Nanobody designs against Pseudidiomarina arsenate reductase

This site on Pseudidiomarina arsenate reductase combines a helical face, neighbouring strands and loops, and the N-terminal tail. Aliphatic side chains lie among glutamates, glutamines and hydroxyl groups, so a binder has to cover nonpolar surface without leaving polar groups cut off from water and unpaired. Nothing here is measured: the structures and the outcomes are all predictions.

Target sequence: MVVNTSQPILYGIPNCDTVKKAERWLNQHGIAYSFHDIRKQPLSKEQWQALVTLVGSEAIINKRSTSWRGLSESEQQLASSEAVVNLLQLHPTLMKRPLVTPIAATKPETFVIGFKEAVWAQEFQTA

Starting nanobody: QVQLVESGGGLVQAGGSLRLSCVVSGSISSSYIMGWYRQAPGKQRELVAAINSGGKIEYVDSVKGRFTISKDNAKKTVYLQMNSLKPEDTADYFCNLVILTNPMAFVWGQGTQVTVSS

This is the structural model for those sequences.
Amino acid sequence: MVVNTSQPILYGIPNCDTVKKAERWLNQHGIAYSFHDIRKQPLSKEQWQALVTLVGSEAIINKRSTSWRGLSESEQQLASSEAVVNLLQLHPTLMKRPLVTPIAATKPETFVIGFKEAVWAQEFQTA
Amino acid sequence: QVQLVESGGGLVQAGGSLRLSCVVSGSISSSYIMGWYRQAPGKQRELVAAINSGGKIEYVDSVKGRFTISKDNAKKTVYLQMNSLKPEDTADYFCNLVILTNPMAFVWGQGTQVTVSS
């Protein structure tokens, strides 16, 4: 098979408290993962488009971030998928953190976003 | 080893329709996104439509209501039905596959030209 890695990738920023909580949870549950630092290794427009398509334009944006509060009213409309991708390229901290994908190849939902222990327990255990 | 082959492009009058097909060779066992991008002369390649392995769909605003993306998993084929075509839809259309691995894997087709005449 062309794609032979199903190991989760955690997209985030290393010193974010929510990301640290998520990493501890993954470690406690024996889940191996790769960390992708979205500031040190900026995603291309096409990589952001892939994540936006996976998660959804509204769902991927953290409206409680400092970066959100700094946007103009027109930018905050999230008028299109392209507008969201452009915002994420300029302000990667607008992404809800962490985003973890893939989870399992057999599940129709292949990601979790933002750390919520009950949600993560359900998604990683494949009921 | 995964390859994408597009077909269905051509010359069509404004208001007409075309159906693009993209056949995937090889097997994918991870989460993926398939889509159609287009590139007009002098412009950057832009997303037209995308569909993920779970069936979630995105369109660029300029094609909503006119274009429909769909897939046939048994035939490993993704389609773009393009209705009510406009001259501004003239572009090379590329099938794209994103495999959600680390790093992400991108596979592109060779493209199929769509020309919409007025």
């Amino acid at each position: 098979m062309v794609v032979n890695t199903s190991q989760p990738i955690l997209y985030g920023i290393p010193n974010c408290d929510t990301v640290k909580k998520a990493e501890r949870w993954l470690n406690q549950h024996g889940i191996a993962y790769s960390f992708h630092d979205i500031r040190k290794q900026p995603l291309s427009k096409e990589q952001w488009q892939a994540l936006v398509t996976l998660v959804g334009s509204e769902a991927i944006i953290n409206k409680r971030s400092t970066s959100w509060r700094g946007l103009s009213e027109s930018e905050q409309q999230l008028a299109s998928s392209e507008a969201v991708v452009n915002l994420l390229q300029l302000h990667p901290t607008l992404m809800k953190r962490p985003l973890v994908t893939p989870i399992a190849a057999t599940k129709p939902e292949t990601f979790v976003i933002g750390f919520k222990e009950a949600v993560w327990a359900q998604e990683f255990q494949t009921a | 080893q995964v390859q994408l082959v597009e077909s269905g492009g051509g010359l069509v009058q404004a208001g007409g329709s075309l159906r693009l097909s993209c056949v995937v060779s090889g097997s994918i066992s991870s989460s993926y996104i398939m889509g159609w991008y287009r590139q007009a002369p002098g412009k950057q390649r832009e997303l037209v439509a995308a569909i993920n392995s779970g069936g979630k769909i995105e369109y660029v605003d300029s094609v909503k209501g006119r274009f429909t993306i769909s897939k046939d998993n048994a035939k490993k084929t993704v389609y773009l039905q393009m209705n009510s075509l406009k001259p501004e839809d003239t572009a090379d259309y590329f099938c794209n596959l994103v495999i959600l691995t680390n790093p992400m894997a991108f596979v592109w087709g060779q493209g199929t030209q769509v020309t919409v005449s007025s």

Numbering runs sequentially along each chain and follows no antibody scheme. Every change is made in the nanobody, on the best design so far, called the parent.

Design 1 changes serine 30 to glycine in CDR1, where the serine only grazes target Thr5 and Ala105. It ranks about level with the parent, which stays. Glycine brushes target Pro108, and binder Ser53 gains a hydrogen bond to target Glu109. The lost side chain probably contributes little.

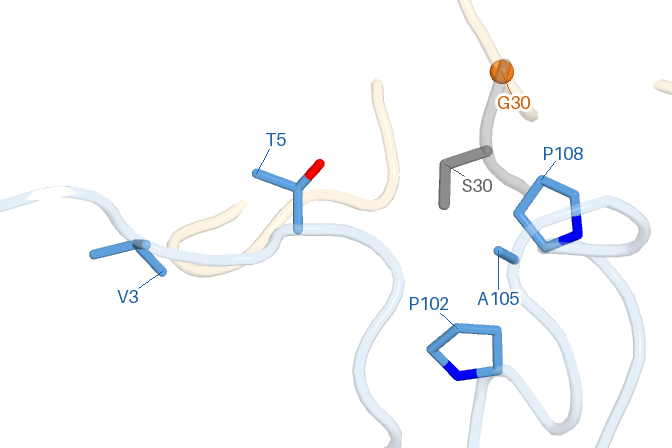
Serine 30 to glycine, with the old side chain gray, the new residue orange, and target Thr5, Ala105 and Pro108 blue. These views use one predicted model apiece and draw its polar contacts as dashes; the description keeps to bonds found in a majority of the models.

Design 2 changes asparagine 102 to isoleucine in CDR3. The asparagine rests against target Ile9. Predicted affinity is far lower, and the complex has no reliable arrangement. A nonpolar neighbour might seem to invite isoleucine, but its branched shape or lack of hydrogen-bonding groups may suit these strands poorly.

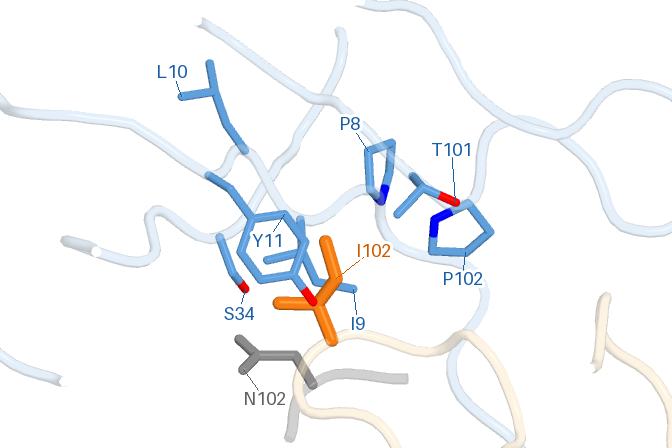
Asparagine 102 to isoleucine, laid onto the parent's pose near target Ile9, Tyr11 and Ser34.

Design 3 changes isoleucine 99 to leucine, at a CDR3 position touching target Val3. It ranks lower and cannot be placed with confidence. The two side chains are isomers, so branching may matter for packing or loop shape.

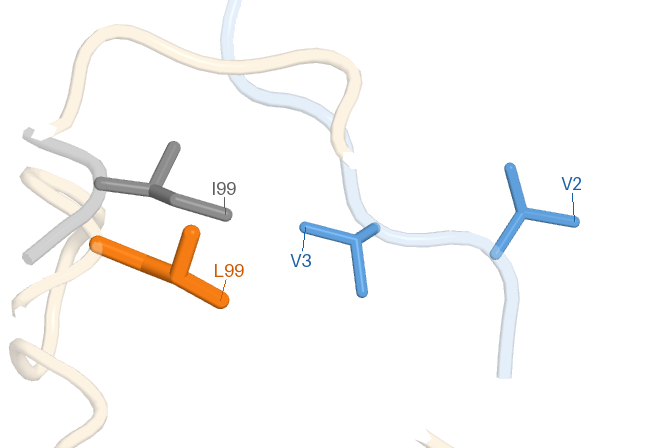
Isoleucine 99 to leucine, beside target Val2 and Val3.

Design 4 changes isoleucine 33 to valine. This CDR1 residue lies against Ala50, Thr53 and Leu54 on the target helix. The design is superior by the score and becomes the parent. Valine keeps only the Ala50 contact. Binder Tyr37 now meets target Glu46 while binder Phe106 leaves it, and binder Asn52 and Ser53 hydrogen-bond to target Glu109. Trimming the side chain may let the surrounding surface settle into place.

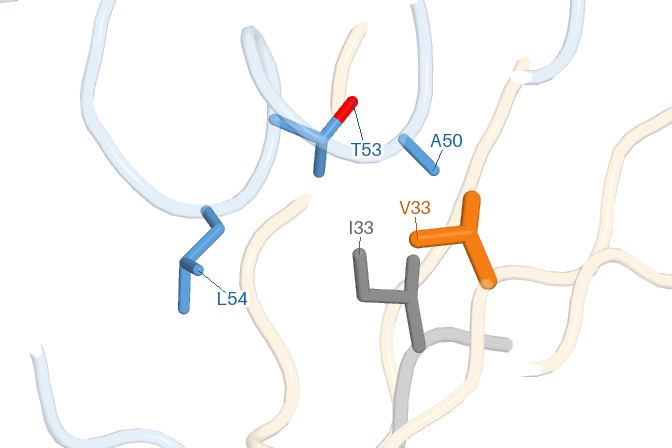
Isoleucine 33 to valine, with target Ala50, Thr53 and Leu54.

Design 5 changes valine 98 to tyrosine in CDR3, where valine contacts target Glu46, Gln47 and Ala50. The modelled interaction gets much weaker, and no dependable pose emerges. A phenol ring is probably too large for this spot against the helix.

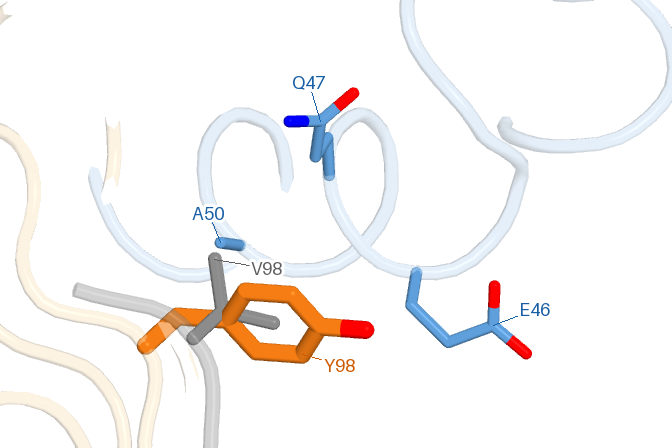
Valine 98 to tyrosine, facing target Glu46, Gln47 and Ala50.

Design 6 changes serine 31 to glutamine in CDR1. The serine touches target Pro108 and hydrogen-bonds to its backbone and to target Glu109. Predicted affinity is far higher, and the change is carried forward. Glutamine lies against Glu109, bonds to its backbone and also bonds to target Thr101. Its extra length apparently lets the amide bridge a loop and a strand.

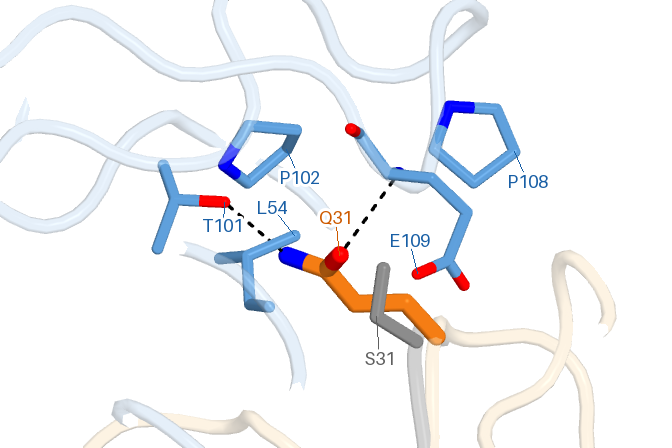
Serine 31 to glutamine, among target Thr101, Pro108 and Glu109.

Design 7 changes serine 27 to arginine and tyrosine 32 to histidine, both in CDR1. The serine contacts target Met1, and the tyrosine skims target Glu109. The pair ranks far lower. Neither new residue holds a lasting contact, and binder Gly54 loses its backbone hydrogen bond to Glu109. Either change could be responsible.

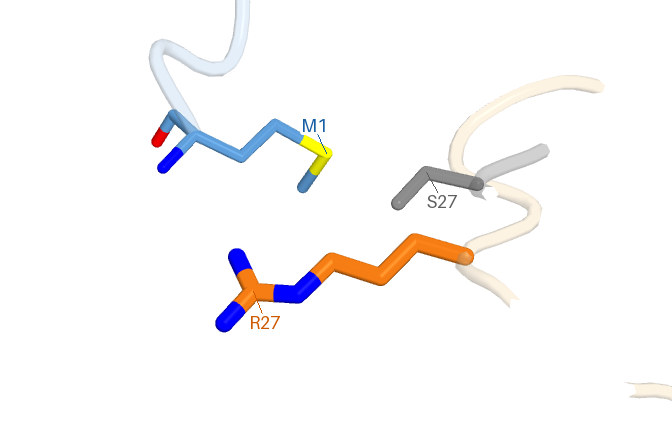
Serine 27 to arginine, next to target Met1.

Design 8 changes serine 30 to asparagine. In this parent the serine touches and hydrogen-bonds to target Asn4. Predicted affinity is essentially unchanged, so serine stays. Asparagine bonds to target Ser6 instead, binder Ser29 pairs backbones with target Thr5, and binder Tyr32 meets target Val2. The tail seems to offer alternative contacts of similar worth.

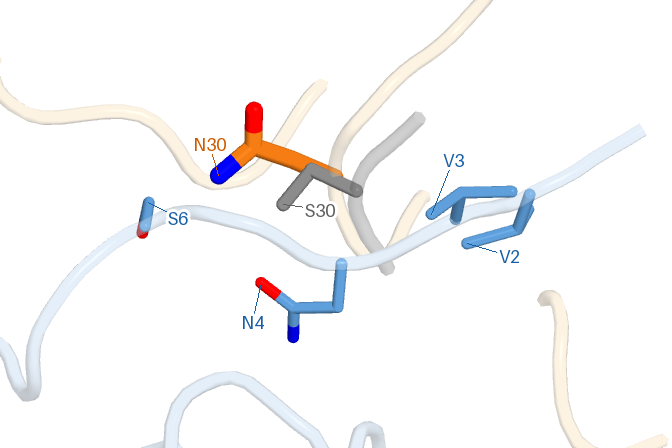
Serine 30 to asparagine, along target Val2, Val3, Asn4 and Ser6.

Design 9 changes glutamate 58 to arginine in CDR2 and threonine 101 to leucine in CDR3. The glutamate touches target Thr53 and hydrogen-bonds to target Ser81, while the threonine contacts target Asn4. This design is far inferior by the score, and its placement is uncertain. The charge reversal, the bulkier CDR3 residue or both may be at fault.

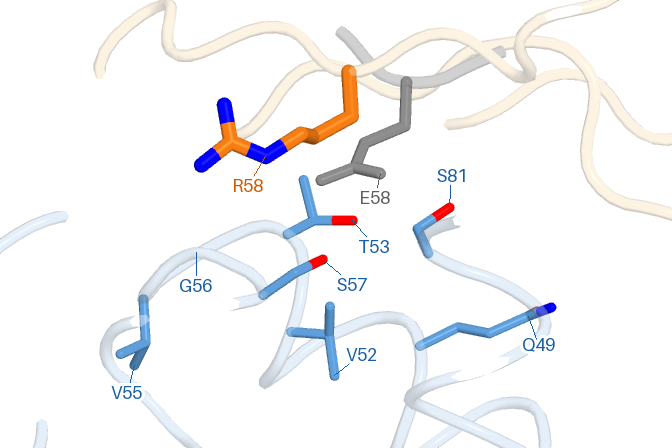
Glutamate 58 to arginine, near target Gln49, Thr53 and Ser81.

Design 10 changes glycine 54 to arginine in CDR2, where the glycine backbone hydrogen-bonds to target Glu109. The modelled interaction gets weaker. Despite their opposite charges, arginine merely leans on Glu109. The backbone bond disappears, as does the bond from binder Glu58 to target Ser81, which suggests that the loop fits better with glycine.

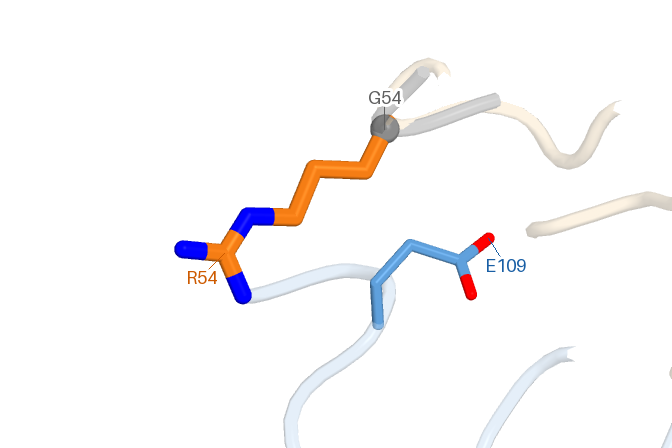
Glycine 54 to arginine, beside target Glu109.

Design 11 changes leucine 100 to aspartate in CDR3. The leucine makes only light contact with target Ile9, Ala50 and Leu51. Predicted affinity is much lower, and no trustworthy pose results. These neighbours are all nonpolar, so a carboxylate would probably shed water without gaining a partner.

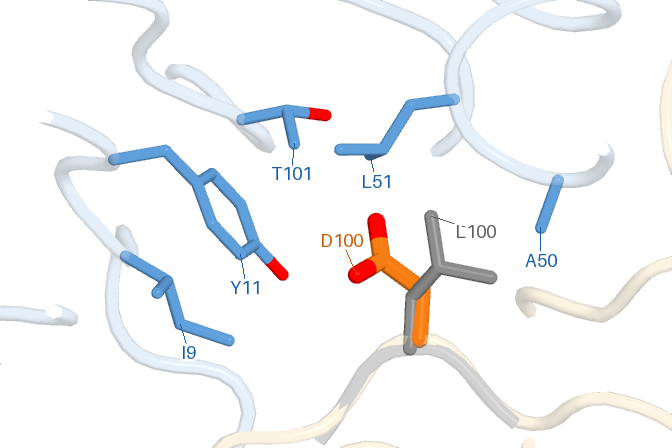
Leucine 100 to aspartate, overlaid on the parent's pose among target Ile9, Ala50 and Leu51.

Design 12 changes glutamate 58 to aspartate and phenylalanine 106 to leucine. The glutamate contacts target Thr53 and Ser81, and the CDR3 phenylalanine just reaches target Gln47. The design ranks higher, and both changes pass into the parent. Aspartate hydrogen-bonds to target Gln49, Thr53 and Ser81, while leucine sits against target Glu46. The shorter acid appears to fit this polar cluster well, though the gain cannot be assigned to either change alone.

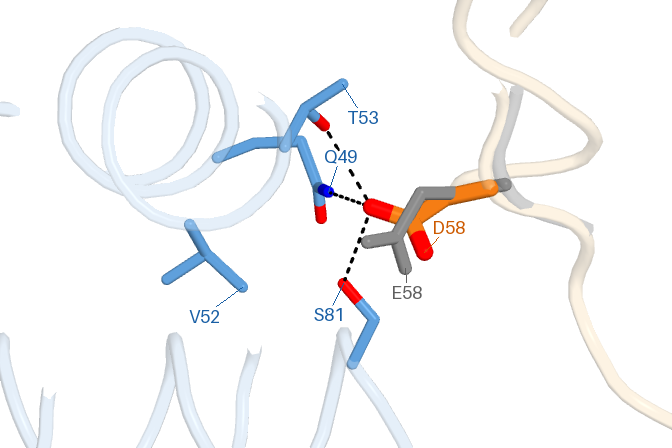
Glutamate 58 to aspartate, with target Gln49, Thr53 and Ser81.

Design 13 changes isoleucine 28 to valine in CDR1. The isoleucine touches target Met1 and shares a backbone hydrogen bond with target Asn4. The ranking hardly moves, and the parent is kept. Valine still touches Met1 and pairs its backbone with target Val2, apparently an even trade.

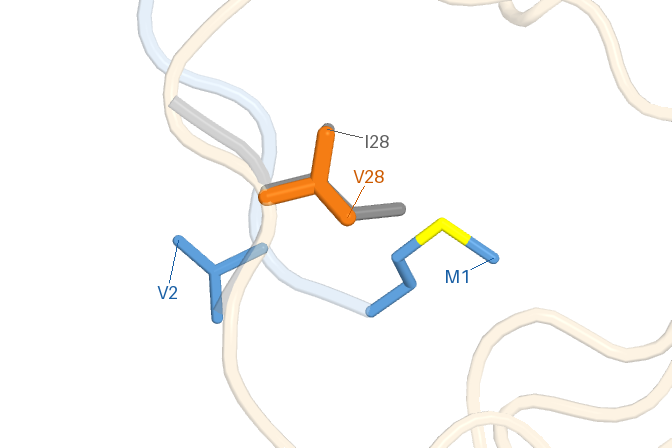
Isoleucine 28 to valine, by target Met1 and Val2.

Design 14 combines isoleucine 28 to valine with glutamine 31 to tyrosine. The isoleucine engages target Met1 and Asn4, and the glutamine bonds to target Thr101 and the Glu109 backbone. The result is inferior by the score. Valine now only grazes target Val2. Tyrosine keeps the Thr101 bond, lies against target Pro102, Pro108 and Glu109, and moves the backbone bond to Pro108. Elsewhere, binder Arg45 gains a backbone bond to target Lys45, binder Met104 reaches target Leu43, and binder Tyr32 leaves target Met1. Since valine alone is neutral, tyrosine is the likelier cause, although the contacts do not clearly explain the loss.

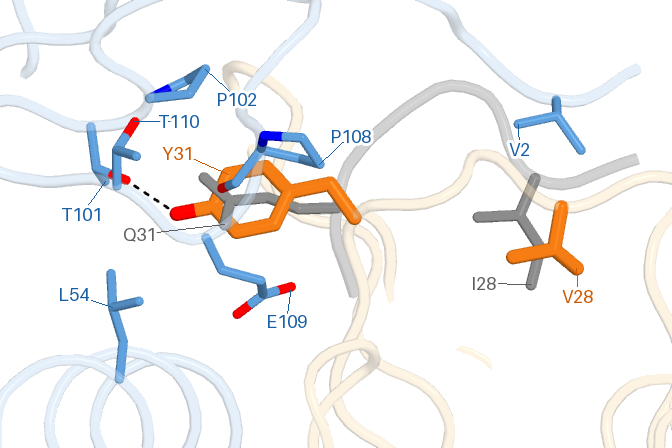
Glutamine 31 to tyrosine and isoleucine 28 to valine, with target Val2, Thr101, Pro108 and Glu109.

Design 15 changes asparagine 96 to aspartate, at a CDR3 position resting on target Glu46. The modelled interaction is about as strong as before, and asparagine stays. Aspartate keeps only a faint contact with Glu46, perhaps because like charges move apart, evidently at little cost.

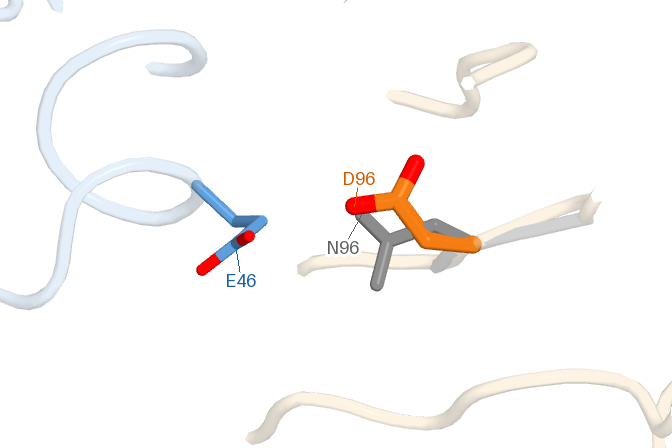
Asparagine 96 to aspartate, opposite target Glu46.

Design 16 changes lysine 56 to threonine and valine 98 to glutamine. The CDR2 lysine touches target Leu54 and bonds to its backbone, while the valine contacts target Glu46, Gln47 and Ala50. It ranks far lower and yields no convincing pose. Losing the lysine's reach or crowding the helix with an amide could each account for this.

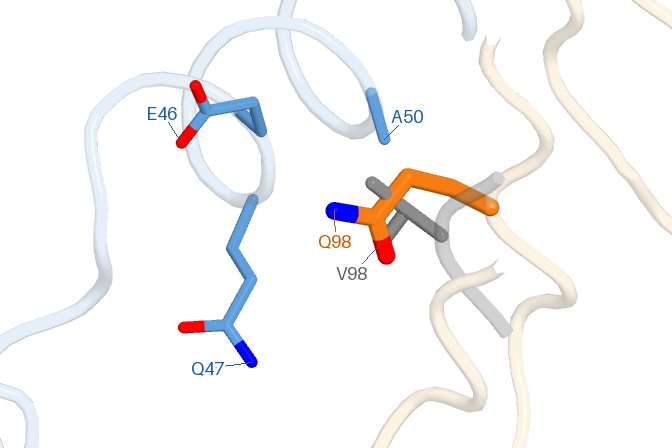
Valine 98 to glutamine, near target Glu46, Gln47 and Ala50.

The best overall is design 12, which carries serine 31 to glutamine, isoleucine 33 to valine, glutamate 58 to aspartate and phenylalanine 106 to leucine. It ranks far higher than the start, and its interface is predicted with confidence.

Final nanobody: QVQLVESGGGLVQAGGSLRLSCVVSGSISSQYVMGWYRQAPGKQRELVAAINSGGKIDYVDSVKGRFTISKDNAKKTVYLQMNSLKPEDTADYFCNLVILTNPMALVWGQGTQVTVSS

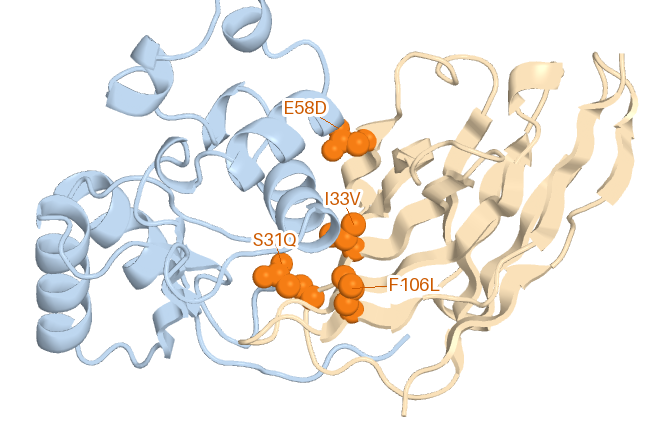
The whole complex, with the target pale blue, the nanobody pale orange and its changed side chains as orange spheres.

Against the target helix, the predictions favor compact aliphatic side chains: binder Val33 and Val98 at target Ala50, with binder Leu100 keeping the adjacent patch nonpolar. Around this core they favor polar groups of suitable length. Binder Gln31 spans target Thr101 and Glu109, and binder Ser53 and Gly54 also bond to Glu109. Binder Asp58 engages target Gln49, Thr53 and Ser81, and is favored together with binder Leu106. In CDR3 the predictions also favor keeping Ile99 and Asn102, the latter hydrogen-bonding in the best design to target Ser34, His36 and the Phe35 backbone.

Binder positions 28, 30 and 96 tolerate the modest changes tried, without gain. The predictions disfavor tyrosine at binder position 98 and probably at 31, aspartate at 100, isoleucine at 102, leucine at 99 and arginine at 54. On this surface they reward side chains that fit in length and shape more than added bulk or a simple match of charge.